Target, a carrier domain-containing protein from Kangiella (possibly one domain of it): MTFLYKLIVLCQEYEIIPKDNIEQQLDADLLEAGIIDSMGVVLFQELLSEKFDIDVPTEKFIIELRTLRAISDYVQLQLTEEELELACA

Starting binder, a 124-residue nanobody: QVQLVESGGGLVQAGGSLRLSCAASRRLDGFKAVAWFRQAPGKEREFVAKITRRTGTTTYGDSVKGRFTISRDNAEYLVYLQMDSLKPEDTAVYYCAAQELLSFGDEPEDFDYWGQGTQVTVSS

A model of the two together, with the target as the first chain:
């Protein structure tokens, strides 16, 4: 599976995003569209820290990481090729 | 398969120090965290310390805080446990364990690969 799909599944498990109808919203602005709120940002930070050992400051979510695709791309840049293979297996 | 090898165990007097090492047979860059556990005779395995690879975040069991220090080398193939101010109750077999990406927690079942252990004996 793609890393973006894996990230979506994890986000659904953490209750950050709904379990349905997300495929059409991969490029939607998560905050502006109301897909996540301030609690959703905290839960996303917890997911990234717990599952990937990545610490993302809140400001980055507010300024840069506004879509599921942008977050996926950012996380992938932090992972080694082996980590990506493990996550997507 | 990943193999973890502990070294540095031995006999030491109370108040002394030991440094344990954990070496992986293959790269550790595919693992989120490495931890030390210990098991004294007749007891369950006890969490000692964990260090995450990317951020270097460390976590310690209550019984060892302030006395033990976990660290890793720059090459990410070795993890160390510096044990200072050793007490007889620190006597145990010490195990290195590795935690895969996506796993989380400090319980034995949260770790995917285990070494064979090294004996640490602290005499009074």
């Amino acid at each position: 599976m793609t890393f973006l799909y894996k990230l979506i599944v994890l986000c659904q498990e953490y209750e950050i995003i709904p379990k349905d109808n997300i495929e059409q919203q991969l490029d939607a602005d998560l905050l502006e569209a109301g897909i996540i709120d301030s609690m959703g940002v905290v839960l996303f930070q917890e997911l990234l820290s717990e599952k990937f050992d990545i610490d993302v400051p809140t400001e980055k979510f507010i300024i840069e990481l506004r879509t599921l695709r942008a977050i996926s791309d950012y996380v992938q840049l932090q992972l080694t090729e082996e980590e990506l293979e493990l996550a997507c297996a | 398969q990943v193999q973890l090898v502990e070294s540095g165990g031995g006999l030491v007097q109370a108040g002394g120090s030991l440094r344990l090492s954990c070496a992986a047979s293959r790269r550790l860059d595919g693992f989120k965290a490495v931890a030390w556990f210990r098991q004294a005779p007749g007891k369950e395995r006890e969490f000692v310390a964990k260090i995450t690879r990317r951020t270097g975040t460390t976590t310690y069991g209550d019984s060892v805080k302030g006395r033990f220090t976990i660290s890793r080398d720059n090459a990410e193939y070795l993890v160390y446990l510096q044990m200072d101010s050793l007490k007889p109750e620190d006597t145990a077999v010490y195990y290195c364990a590795a935690q895969e990406l996506l796993s989380f927690g400090d319980e034995p079942e949260d770790f995917d690969y285990w070494g064979q252990g090294t004996q640490v004996t602290v005499s009074s």

The site is an acidic surface formed by target helix residues Ser49 to Phe52, the following loop from Asp53 to Asp55, and a largely helical stretch from Gln78 to Ala87. In the binder's CDR2 loop, Thr52, Arg54 and Thr55 hydrogen-bond to target Asp53, while Arg53 and Arg54 form salt bridges with target Glu83. From CDR3, Leu101 and Leu102 rest against target Phe52. From CDR1, Arg26 pairs with target Glu82, and Lys32 bonds to the backbone of target Glu50.

Numbering runs sequentially along each chain, not by an antibody scheme. All structures and binding changes here are computed, not measured. Each trial is built on the template, meaning the best design so far, and compared with it.

## Trial 1: G30Y

The binder bearing G30Y is predicted to engage the target less tightly than the template does. Binder Gly30 only grazes target Glu82, Glu83 and Leu86. Tyrosine adds a large ring and restricts the backbone, which CDR1 may not accommodate in this template. The variant has no reliable bound structure, so the cause stays open.

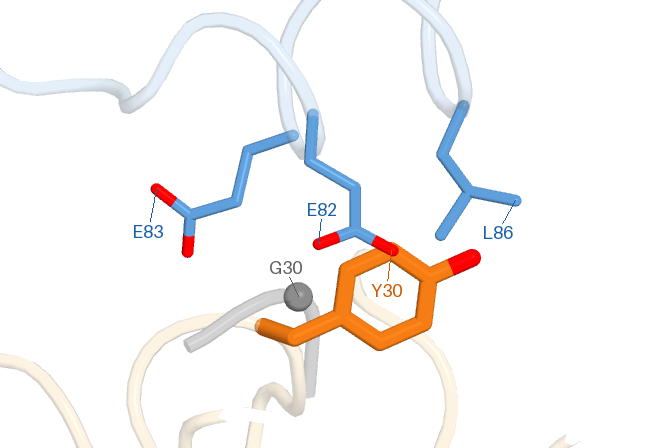
G30Y laid onto the template's pose near target Glu82, Glu83 and Leu86, with the old residue gray, the new side chain orange and target residues blue. Here and below, any dashes link polar atoms that lie close in one sampled model; some don't hold up in repeat predictions, and the text doesn't count them.

## Trial 2: R53Y

In silico, the R53Y variant's affinity declines relative to the template. Binder Arg53 forms a salt bridge with target Glu83, and the variant cannot be placed with confidence. A rigid, neutral ring may suit this acidic spot less than a flexible, positive chain, though that does not show the bridge itself is needed.

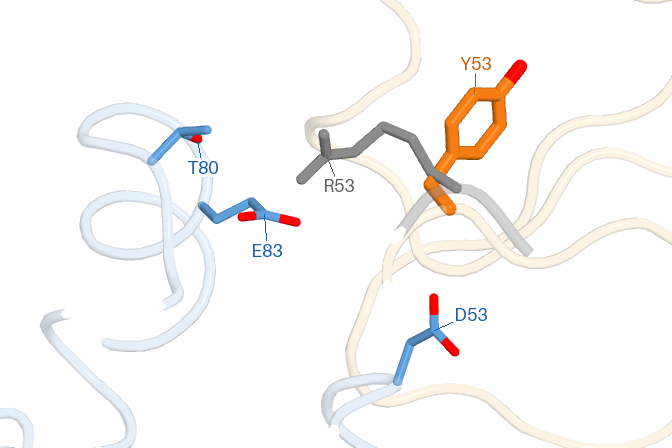
R53Y laid onto the template's pose, with target Asp53, Thr80 and Glu83.

## Trial 3: T52V

Relative to the template, T52V is expected to bind worse. Binder Thr52 sits against target Asp53 and hydrogen-bonds to it. Valine has nearly the same shape but carries a methyl in place of the hydroxyl. No dependable pose emerges, but the likely cost is a carboxylate left facing a group that cannot bond to it.

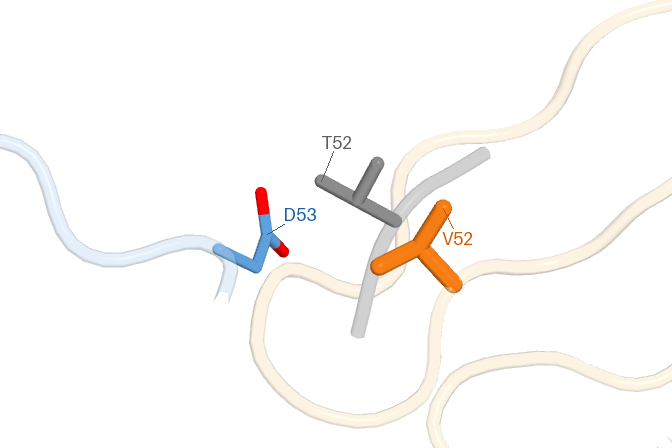
T52V beside target Asp53.

## Trial 4: K32R+L101A

When K32R+L101A is introduced, the modelled complex is weaker. Binder Lys32 bonds to the backbone of target Glu50 and lies against Phe52 and Asp53, while binder Leu101 covers target Phe52, Leu79 and Glu83. The new contacts are uncertain. Alanine gives up most of leucine's hydrophobic surface, and arginine's broader tip may fit poorly, so either swap could be responsible.

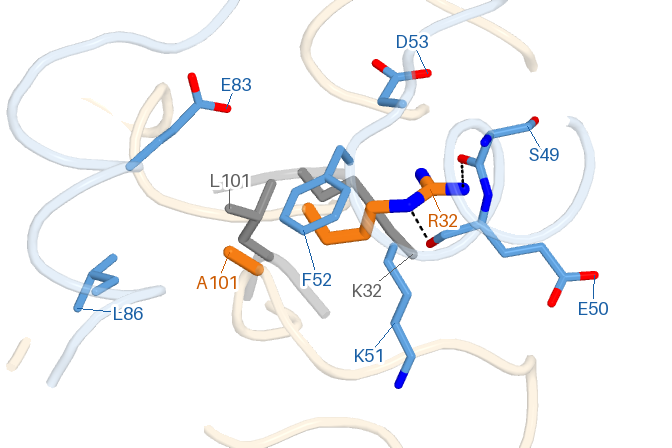
K32R+L101A with target Ser49 to Asp53, Glu83 and Leu86.

## Trial 5: G30Y+T55A+F104K

With G30Y+T55A+F104K, predicted binding gets worse. In the template, binder Gly30 hardly meets the target, Thr55 bonds to target Asp53 through both backbone and side chain, and Phe104 leans on target Glu50. Losing the threonine hydroxyl is a plausible cost, but with three swaps and no trustworthy pose, the loss cannot be assigned.

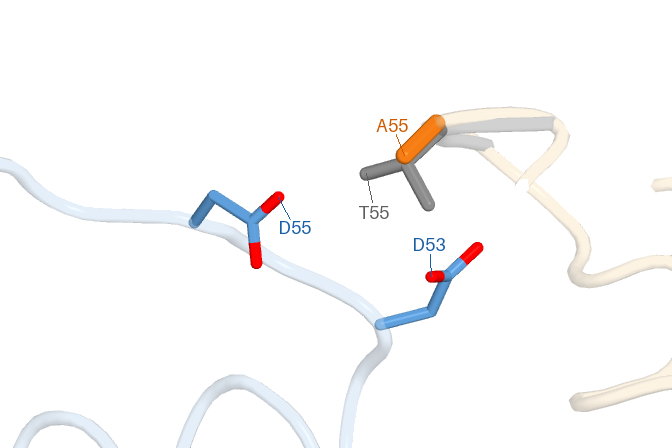
T55A laid onto the template's pose, with target Asp53 and Asp55.

## Trial 6: D29T+K32L+T52S

The binder bearing D29T+K32L+T52S is computed to engage the target less tightly than the template does. Its placement is unresolved. Binder Asp29 only brushes target Glu83, so it has little contact to lose. Leucine cannot reproduce the bond from binder Lys32 to the target's Glu50 backbone. Serine keeps the hydroxyl that binder Thr52 offers target Asp53, but drops a methyl that may help orient it. These effects cannot be separated, and the starting design remains the template.

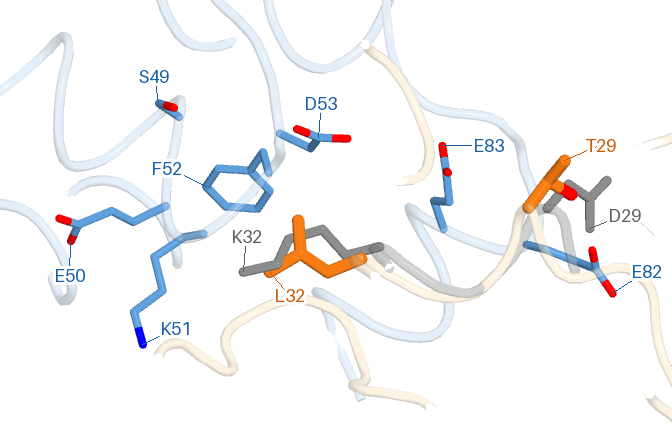
K32L and D29T with target Ser49 to Asp53, Glu82 and Glu83.

## Trial 7: S103N+F104V

In silico, the S103N+F104V variant's affinity improves over the template. Binder position 103 skims target Glu50 as either serine or asparagine. Binder Phe104 rests on target Glu50 alone, whereas Val104 lies against both Glu50 and Lys51. The compact, branched side chain may settle better against this helix, although this trial alone cannot divide the credit. Both swaps enter the template.

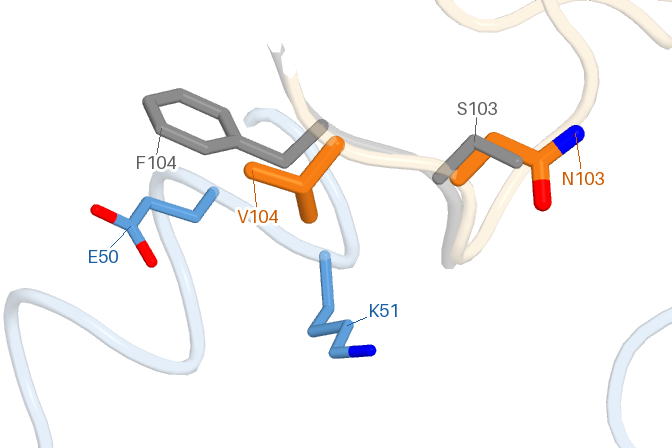
S103N+F104V beside target Glu50 and Lys51.

## Trial 8: F31I+R53K+E100K

Relative to the template, F31I+R53K+E100K is predicted to bind better. Binder residue 31 has no lasting target contact before or after. Binder Lys53 keeps the backbone bond that arginine makes to target Asp53 in this template, but loses the bridge to Glu83. Binder Glu100 is in faint contact with target Leu86, and Lys100 has no consistent partner.

Elsewhere, binder Asp29 comes to rest on target Glu82, binder Arg26 loses its bridge to that residue, and binder Leu101 leaves target Leu79. These contacts do not explain the gain. Replacing an acid with a base may help near so acidic a surface, but that swap is not isolated. All three are carried forward.

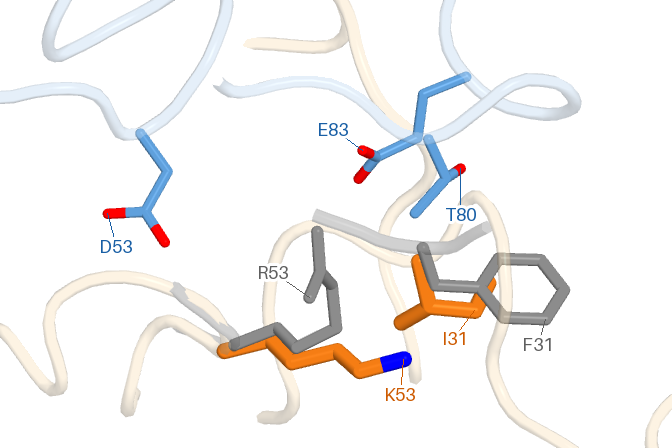
R53K and F31I with target Asp53, Thr80 and Glu83.

## Trial 9: L101F

When L101F is introduced, the modelled complex is far weaker. Binder Leu101 sits against target Phe52 and Glu83, and the phenylalanine variant finds no convincing pose. Both side chains are hydrophobic, so the likely problem is shape, with a wide, flat ring failing to fit where leucine does.

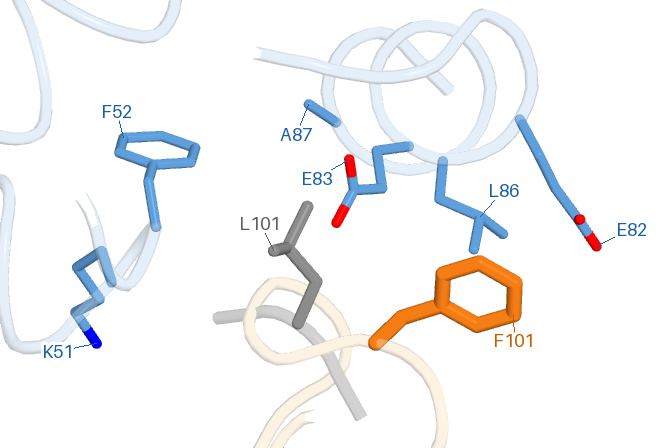
L101F among target Lys51, Phe52, Glu82, Glu83, Leu86 and Ala87.

## Trial 10: D29Y+T52R+L102D

With D29Y+T52R+L102D, computed binding gets much worse. The new contacts cannot be read reliably. Replacing binder Asp29 removes a negative charge close to target Glu82, but adds bulk. Arginine is probably too long to mimic binder Thr52 against target Asp53. Binder Leu102 shares a backbone bond with target Lys51 and nestles against Lys51, Phe52 and Ala87, so aspartate would put a charge into a largely nonpolar contact. Any of these may contribute.

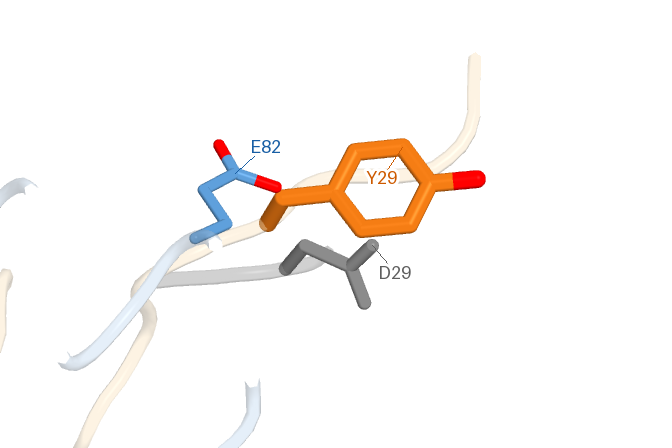
D29Y laid onto the template's pose, beside target Glu82.

## Trial 11: D29K+K53Y+L101H

The binder bearing D29K+K53Y+L101H is predicted to engage the target far less tightly than the template does. Lysine in place of binder Asp29 could in principle complement target Glu82, but there is no credible pose to check. The other swaps replace binder Lys53, whose backbone bonds to target Asp53, and put a polar ring where binder Leu101 meets target Phe52 and Glu83. Rings at these two positions also lose as single swaps in trials 2 and 9, making both suspects.

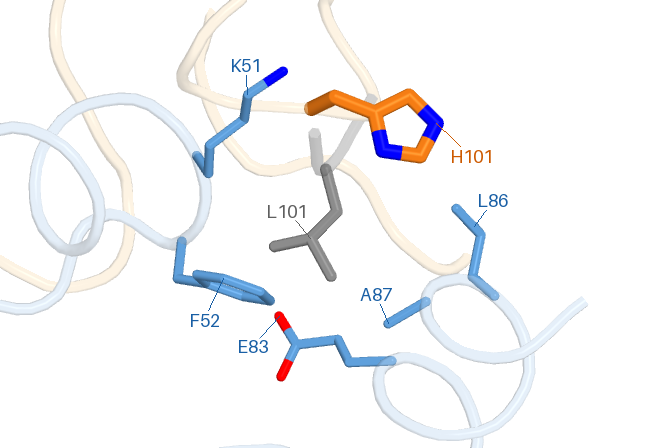
L101H laid onto the template's pose, with target Lys51, Phe52, Glu83, Leu86 and Ala87.

## Trial 12: T57K

In silico, the T57K variant's affinity improves over the template. Binder Thr57, in CDR2, scarcely reaches target Asp55. The longer lysine forms a salt bridge with it and a hydrogen bond to target Ser49. Reach and positive charge together probably explain the gain, and Lys57 joins the template.

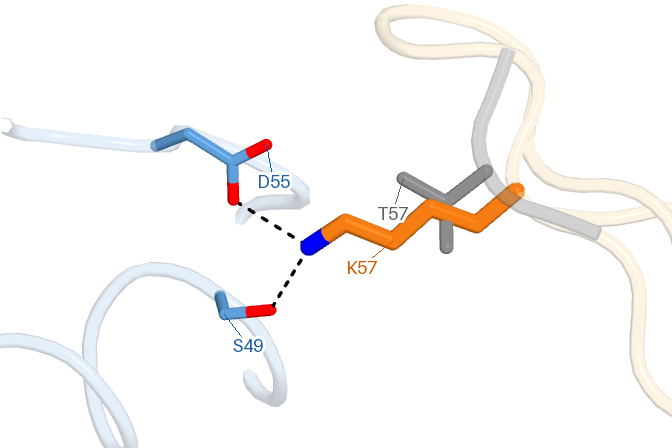
T57K with target Ser49 and Asp55.

## Trial 13: V104F

Relative to the template, V104F is expected to bind worse. Restoring the binder's original phenylalanine keeps the contact with target Glu50 but loses the one valine makes with Lys51. Because binder Asn103 stays in place, this reversal isolates position 104 and supports a role for valine in the gain of trial 7.

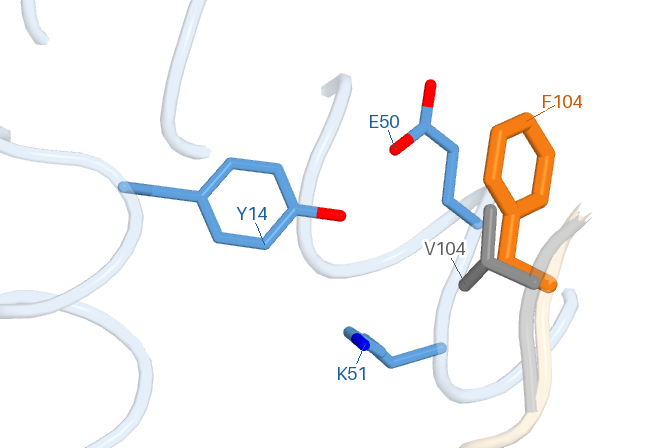
V104F with target Tyr14, Glu50 and Lys51.

## Trial 14: V104Y

When V104Y is introduced, the predicted complex is weaker. Like phenylalanine, binder Tyr104 lies on target Glu50 and gives up Lys51, and its hydroxyl gains no bond to the target. The two results suggest that a compact side chain fits this helix surface better than an aromatic ring. The template keeps Val104.

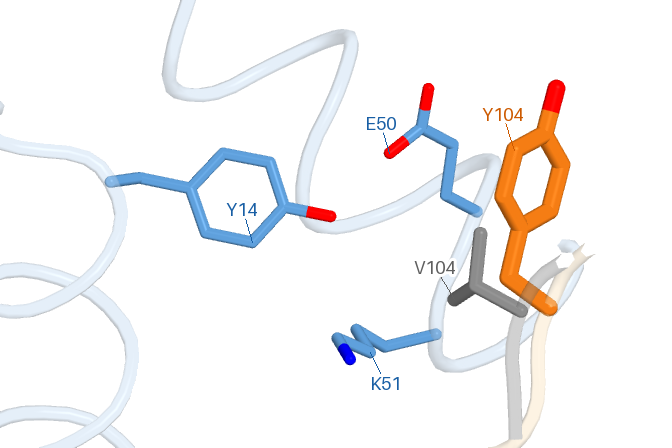
V104Y with target Tyr14, Glu50 and Lys51.

## Trial 15: T55W+L101I

With T55W+L101I, modelled binding gets much worse. No well-defined complex results. Tryptophan removes the hydroxyl through which binder Thr55 bonds to target Asp53, and may crowd that loop. Isoleucine matches binder Leu101 in size but branches closer to the backbone, which could spoil the fit against target Phe52 and Glu83. Neither swap is tested alone.

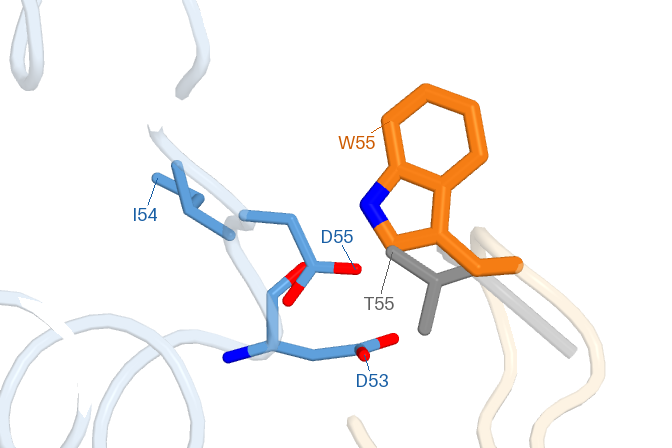
T55W laid onto the template's pose, with target Asp53, Ile54 and Asp55.

## Trial 16: G30Y

The binder bearing G30Y is predicted to engage the target more tightly than the template does. Binder Gly30 only skirts target Glu83 and Leu86, whereas Tyr30 lies against both. That added surface seems to outweigh the contact binder Lys32 loses with target Phe52, and Tyr30 is kept.

The same swap loses in trial 1, so its effect depends on the rest of the binder. The neighbouring F31I or the nearby R53K may make room for the ring, but no trial identifies which intervening swap matters.

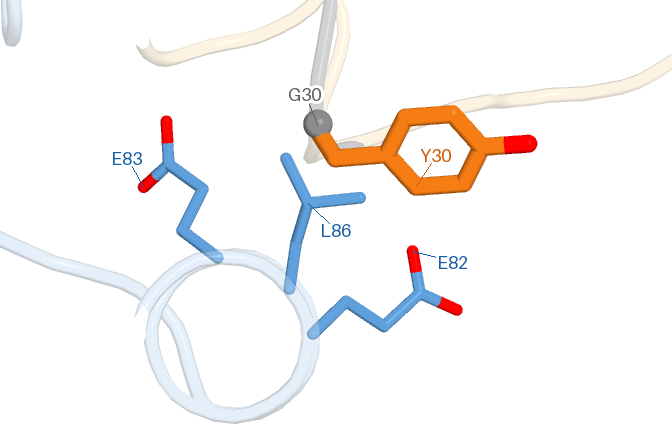
G30Y with target Glu82, Glu83 and Leu86.

## The resulting design

The best design overall: QVQLVESGGGLVQAGGSLRLSCAASRRLDYIKAVAWFRQAPGKEREFVAKITKRTGKTTYGDSVKGRFTISRDNAEYLVYLQMDSLKPEDTAVYYCAAQKLLNVGDEPEDFDYWGQGTQVTVSS

It carries G30Y+F31I+R53K+T57K+E100K+S103N+F104V. It is predicted to bind far better than the starting design, and its interface is modelled with confidence.

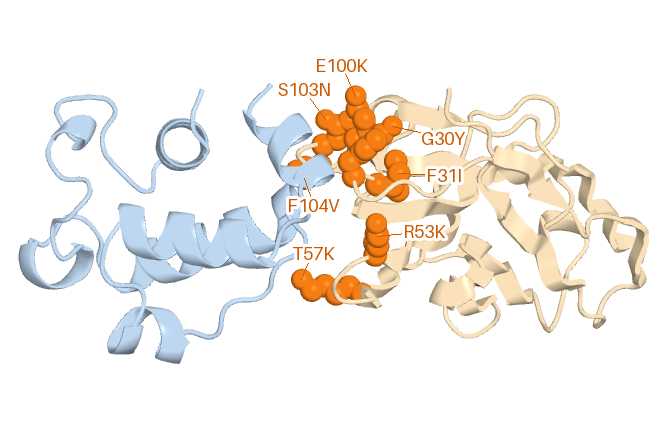
The whole final complex, with the target pale blue, the binder pale orange and the side chains that differ from the start as orange spheres.

## What this target wants

The predictions favor a polar anchor around target Asp53, supplied by binder Thr52, Thr55, Arg54 and the backbone of Lys53. Small hydroxyl-bearing side chains appear to suit binder positions 52 and 55, with direct evidence only at 52. Binder Arg54 also bonds to the target backbone and bridges to Glu83, though it is never varied. Binder Lys32 holds the backbone of target Glu50, and is replaced only in combinations that lose.

Beside this anchor, the predictions favor leucines at binder positions 101 and 102, against target Phe52. Every variant that alters either fares worse, although only L101F is tested alone. Around that core they favor a compact Val104 against target Glu50 and Lys51, a long, positive Lys57 reaching target Asp55 and Ser49, and, once the other swaps are present, Tyr30 over target Glu83 and Leu86.

The swaps to avoid, by these predictions, are aromatic rings at binder positions 53, 101 and 104 and loss of the hydroxyl at 52. On weaker evidence from combined swaps, they also disfavor bulk at binder positions 52 and 55 and an acid at 102.